# Changing an antibody Fv against the assimilatory nitrite reductase [NAD(P)H] small subunit

Target, from Planctomycetota (possibly a single domain; residues unprefixed): MSEFETVGKVSDFEENVGQAHPVNGRMVAVFMRNGEFSAIDDLCPHMGASLAEGHVEEDTVTCPWHAWRFCIKDGTWEDNPRVKVDSFEVRVVGEDVQVRVND

Starting Fv (heavy chain H:, light chain L:, each numbered sequentially): VH: QVQLQESGPGLVKPSETLSLTCTVSGYSISRSGIWGWIRQPPGKGLEWIGSITYNGVAFYNPSLKTRVTISVDTSKNQFSLKLSSVTAADTAVYYCARWSRELTKKRGGRGPLRVIWGQGTMVTVSS VL: QSALTQPPSASGSPGQSVTISCTGTSSDVGYMDYVSWYQQHPGKAPKLMIYEASKRPSGVPDRFSGSKSGNTASLTVSGLQAEDEADYYCSSPDSDGSLVFGGGTKLTVL

All structures and binding outcomes here are computer predictions, not measurements.

## Heavy-chain loops facing target M47 and M27

The starting Fv is the first template, meaning the best design so far. Its H:I34, in CDR-H1, packs against L43, P45 and M47 in a target loop. Does H:I34→T favour binding or disfavour it?

Result: It strongly disfavours it, in the prediction. The mutant has no reliable pose, so its contacts cannot be read. Threonine is probably too small and polar for this hydrophobic patch.

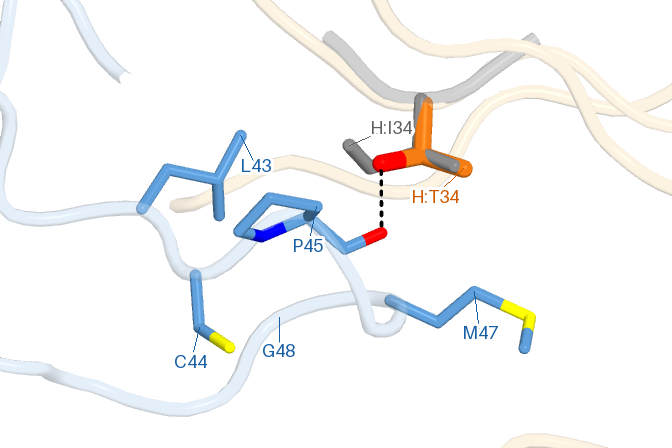
H:I34→T beside target L43, P45 and M47, with the old side chain in grey, the new one in orange and target residues in blue. Only one of the repeated predictions is pictured each time, with dashes for its possible hydrogen bonds; some don't hold up in repeat predictions, and the text doesn't count them.

H:G111, in CDR-H3, only grazes target M27. If H:G111→S were made, would binding suffer?

Result: No, predicted binding would improve greatly, and this mutant becomes the template. Serine still just grazes M27, but H:Y27 gains a hydrogen bond to the G25 backbone, H:R31 a salt bridge with D103, and H:R101 packing against S50. H:Y54 loses its hydrogen bond to D41. Serine is less flexible than glycine and may steady the long loop.

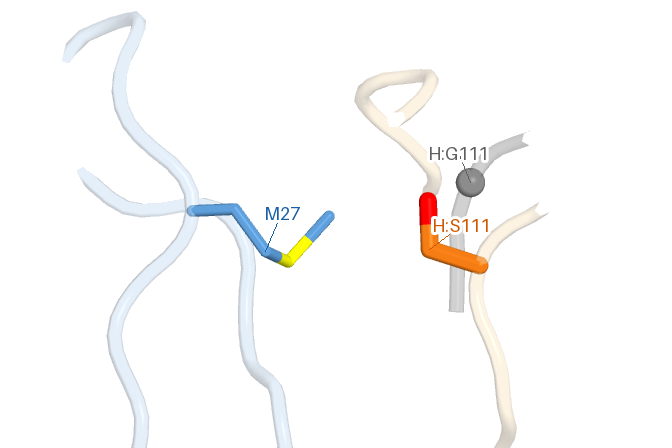
H:G111→S beside target M27.

H:G109, also in CDR-H3, lightly brushes target A20. What is the expected binding outcome of H:G109→M?

Result: Probably diminished binding, so the template stays. Methionine finds no lasting partner, and H:R101 leaves S50, although L:Y31 and L:Y34 gain contacts with W65. The loop may need a backbone shape here that glycine adopts more easily.

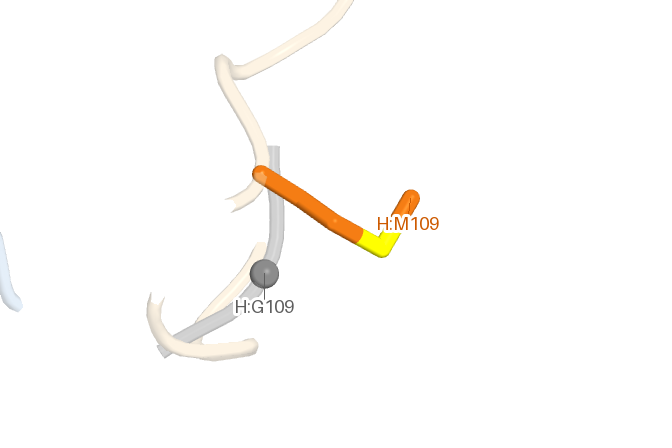
H:G109→M, with the old binder overlaid on the new pose and no target residue near enough to draw.

H:L113, in CDR-H3, makes slight contact with target M47, G48 and W65. Does H:L113→S favour binding or disfavour it?

Result: It is predicted to disfavour it, and the change is dropped. Serine has no stable hold on the target, and a new salt bridge from H:R101 to D42 does not compensate. Leucine may help cover the hydrophobic surface or support its own loop.

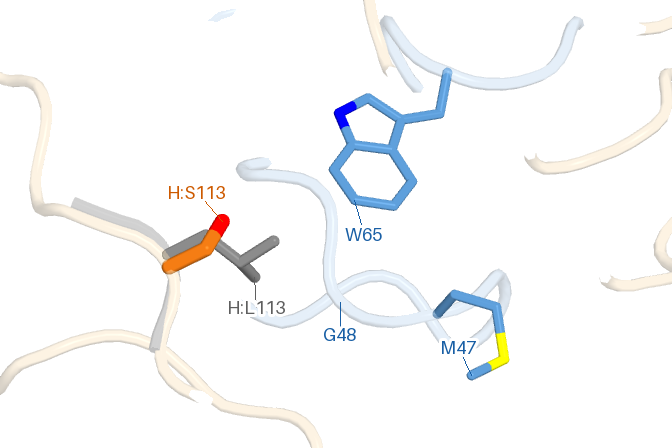
H:L113→S beside target M47, G48 and W65.

## Heavy-chain loops along target R26 and L43

H:R31, in CDR-H1, hydrogen-bonds to the target's N24 backbone and forms a salt bridge with D103. It also packs against R26 and bonds to it through its own backbone. If H:R31→I were made, would binding suffer?

Result: No, predicted binding would hold steady, and the template stays. Isoleucine loses the N24 and D103 links but keeps both interactions with R26. Those may matter more, and neither requires a charge.

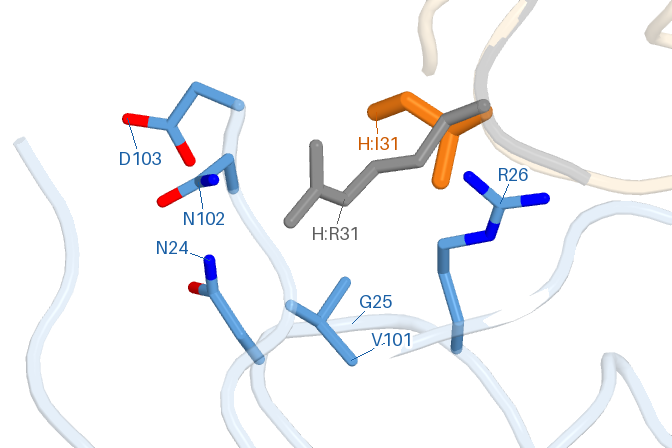
H:R31→I beside target N24, R26 and D103.

H:I34 still rests on target L43, P45 and M47. What is the expected binding outcome of H:I34→G?

Result: Probably much diminished binding, so isoleucine is kept. Glycine hardly reaches L43, and the H:R31 link to D103 and the H:R101 contact with S50 disappear. Together with the threonine mutant, this suggests that the patch needs a substantial nonpolar side chain.

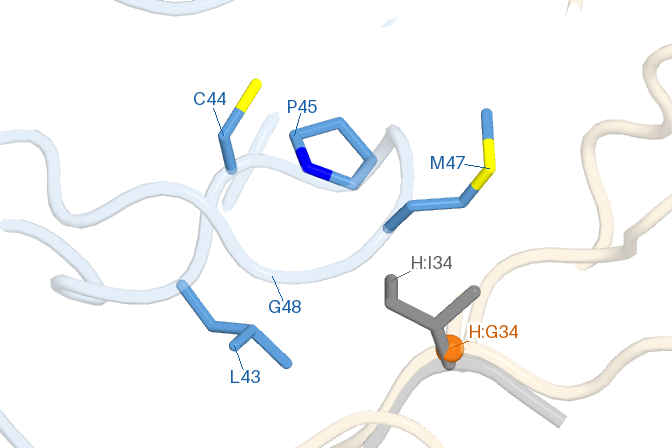
H:I34→G beside target L43, P45 and M47.

H:S111 sits at the edge of target M27. Does H:S111→D favour binding or disfavour it?

Result: The prediction disfavours it, and serine stays. Aspartate packs against M27 but brings its negative charge close to D42, while H:R31 loses its salt bridge. Repulsion plausibly outweighs the closer fit.

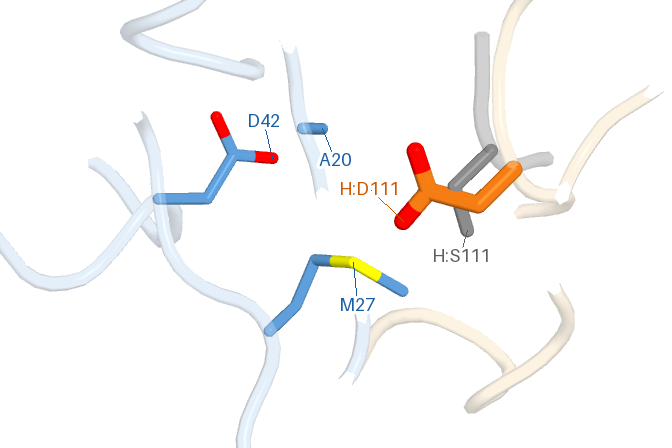
H:S111→D beside target M27 and D42.

H:S32, in CDR-H1, skims target R26, D41 and L43. If H:S32→F were made, would binding suffer?

Result: Yes, predicted binding would suffer badly, and the mutant is set aside. No dependable pose emerges. The ring probably cannot fit where serine sits, a reminder that light contact need not mean spare room.

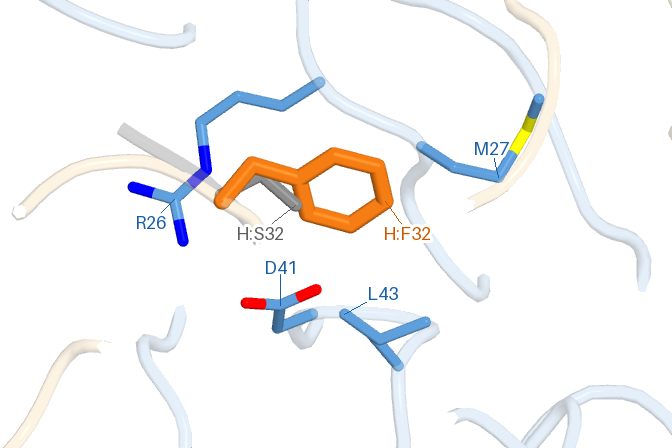
H:S32→F beside target R26, D41 and L43.

H:T53, in CDR-H2, lies against target P45. What is the expected binding outcome of H:T53→W?

Result: Probably unchanged binding, so threonine remains. Tryptophan keeps P45 and extends across V83, K84 and V85. CDR-H3 also gains contacts, while H:R31 loses D103. There seems to be room for a large ring, but filling it brings no net benefit.

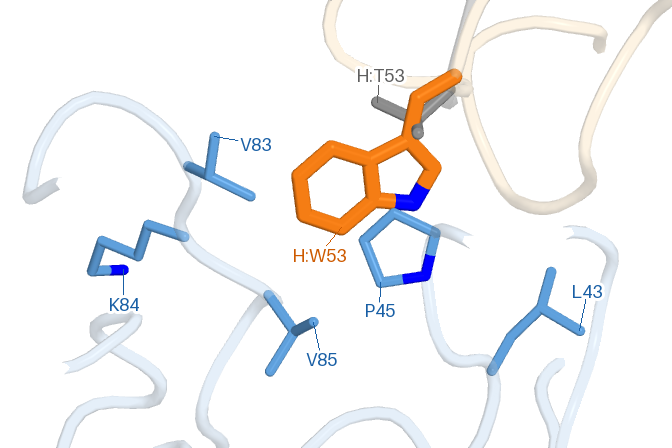
H:T53→W beside target P45, V83, K84 and V85.

## The light chain and the rim of the interface

L:E52, in CDR-L2, packs against target W65 and lies near the like-charged E53 on a target helix. Does L:E52→I favour binding or disfavour it?

Result: It disfavours predicted binding and is not carried forward. Isoleucine removes the charge conflict but makes no consistent target contact. Losing the contact with W65 may cost more than relieving the repulsion gains, even with new packing elsewhere on L43 and W65.

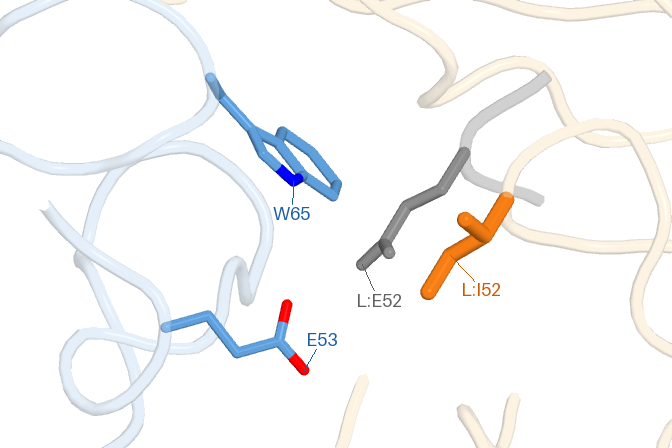
L:E52→I beside target E53 and W65.

H:K106, in CDR-H3, brushes target A20, H21 and P22. If H:K106→W were made, would binding suffer?

Result: No, it is expected to hold steady, leaving the template as it is. Tryptophan settles against Q19 and A20. This spot may be too exposed for added packing to count for much.

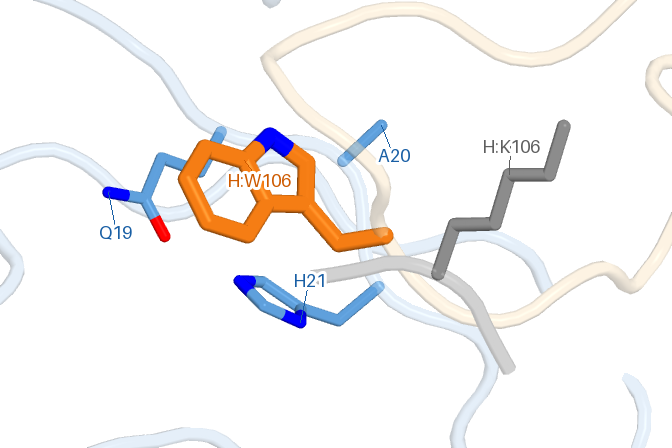
H:K106→W beside target Q19, A20 and H21.

H:R31 retains its links to target N24, R26 and D103. What is the expected binding outcome of H:R31→Y?

Result: Probably unchanged binding, and arginine stays. Tyrosine hydrogen-bonds to N24, packs against G25, R26 and D103, and preserves the backbone bond to R26. As with isoleucine, the salt bridge appears dispensable while the hold on R26 survives.

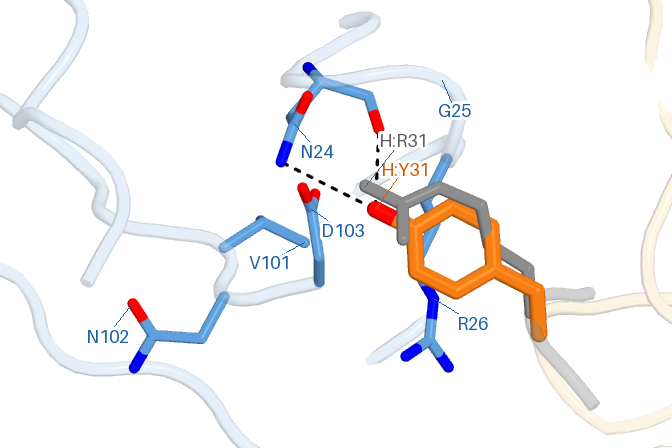
H:R31→Y beside target N24, G25, R26 and D103.

L:G30, in CDR-L1, has no persistent contact with the target. Does L:G30→R favour binding or disfavour it?

Result: It favours it, as modelled, and this mutant becomes the template. Arginine makes no persistent contact either, but L:E52 gains a hydrogen bond to W65 and H:L113 packs against G48. Direct contacts do not explain the gain. A firmer loop or long-range attraction to this acidic target could contribute.

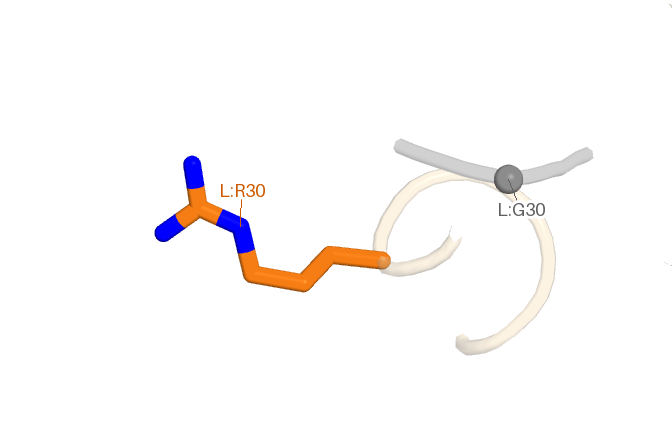
L:G30→R, with the old binder overlaid on the new pose and no target residue near enough to draw.

In this template, H:R31 packs against target N24 and R26, hydrogen-bonds to both, and pairs with D103. If H:R31→K were made, would binding suffer?

Result: No, computed binding would hold steady, so the template is retained. Lysine keeps the hydrogen bonds and packs against G25 and R26, without the salt bridge. Every replacement tried here preserves the R26 interactions, which may explain the tolerance.

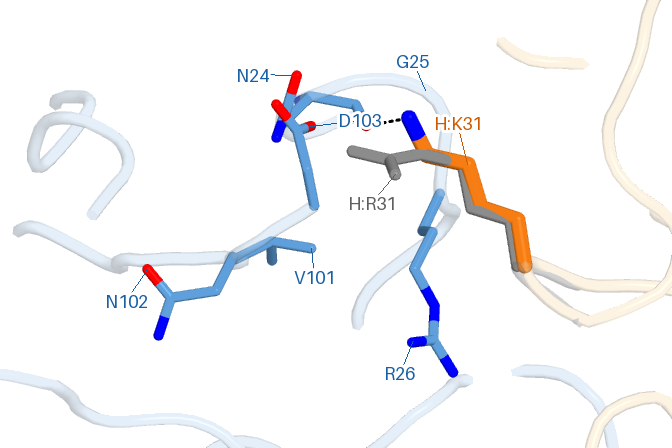
H:R31→K beside target N24, G25, R26 and D103.

## Heavy-chain loops near target L43, M27 and P22

H:G33, in CDR-H1, just reaches target L43. What is the expected binding outcome of H:G33→P?

Result: Probably greatly diminished binding, so glycine stays. Proline touches L43 just as lightly, but H:Y27 loses G25, H:R31 loses D103 and H:Y54 loses D41. Its rigid ring likely distorts the backbone and displaces nearby residues.

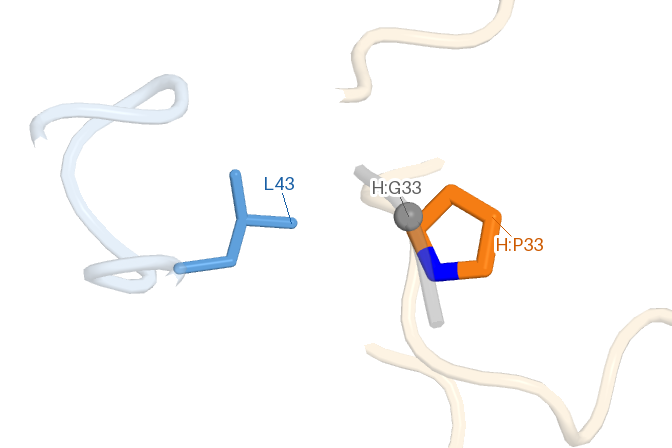
H:G33→P beside target L43.

H:S111 now packs against target M27. Does the reversion H:S111→G favour binding or disfavour it?

Result: It sharply disfavours predicted binding, and serine is kept. Glycine only grazes M27, H:R101 loses A49 and S50, and H:Y27 loses G25. This mirrors the original change and supports the idea that serine helps organise CDR-H3.

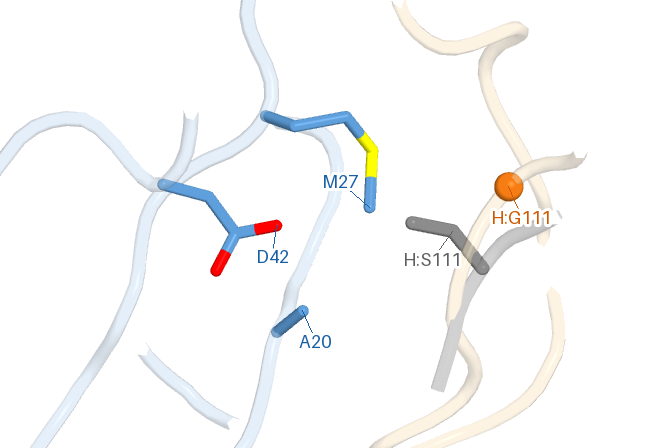
H:S111→G beside target A20, M27 and D42.

H:K105, in CDR-H3, has a glancing contact with target P22. If H:K105→E were made, would binding suffer?

Result: No, it should hold steady according to the prediction, and the template stays. Glutamate has the same faint contact. The side chain probably faces solvent, where reversing its charge matters little.

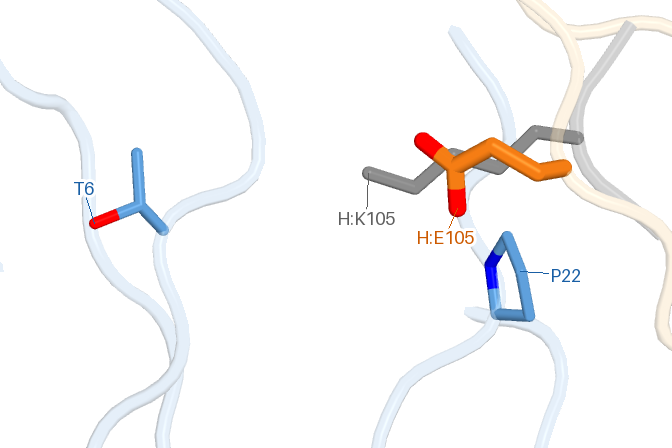
H:K105→E beside target T6 and P22.

H:W99, at the base of CDR-H3, packs against target M47. What is the expected binding outcome of H:W99→S?

Result: Probably diminished binding, so tryptophan remains. Serine scarcely reaches L43 and M47, and L:Y31 loses H66, although the L:G97 backbone gains a hydrogen bond to H46. Removing the broad ring likely leaves M47 poorly covered.

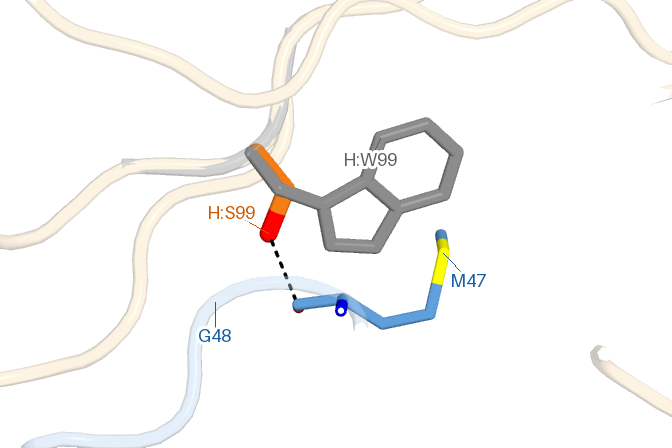
H:W99→S beside target M47 and G48.

## What this target wants from a binder

The best design carries H:G111→S and L:G30→R. It has a confidently modelled interface and is predicted to bind far better than the starting Fv.

Final sequence: VH: QVQLQESGPGLVKPSETLSLTCTVSGYSISRSGIWGWIRQPPGKGLEWIGSITYNGVAFYNPSLKTRVTISVDTSKNQFSLKLSSVTAADTAVYYCARWSRELTKKRGGRSPLRVIWGQGTMVTVSS VL: QSALTQPPSASGSPGQSVTISCTGTSSDVRYMDYVSWYQQHPGKAPKLMIYEASKRPSGVPDRFSGSKSGNTASLTVSGLQAEDEADYYCSSPDSDGSLVFGGGTKLTVL

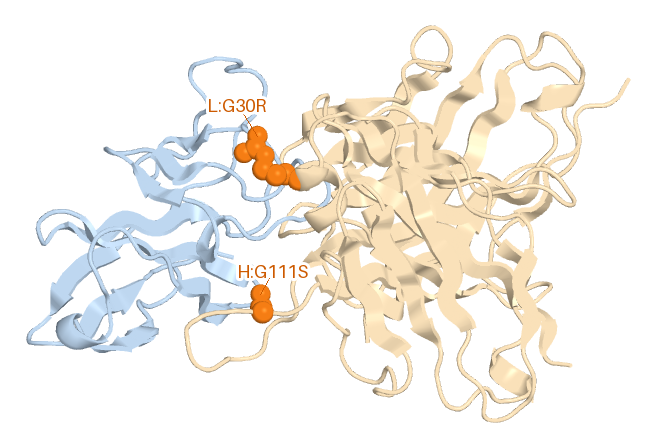
The whole final complex, with the target in pale blue, the binder in pale orange and the side chains that differ from the start as orange spheres.

The predictions favour hydrophobic cover for the target loop bearing L43, P45 and M47, supplied by H:I34 and H:W99, with H:L113 alongside at G48. They also favour serine at H:111 beside M27, glutamate over isoleucine at L:52 beside W65, and arginine over glycine at L:30, apparently acting indirectly. H:Y54, H:F59, H:R101, H:L103 and L:Y34 also carry modelled contacts, but their importance is untested.

H:31 accepts varied side chains, all of which keep hold of R26. H:53 and H:106 tolerate tryptophan, and H:105 tolerates a reversed charge, without predicted gain.

The predictions argue against small or polar replacements at H:34, H:99 and H:113, and against bulk at H:32 and H:109. They also disfavour proline at H:33, and both glycine and a negative charge at H:111, close to target D42.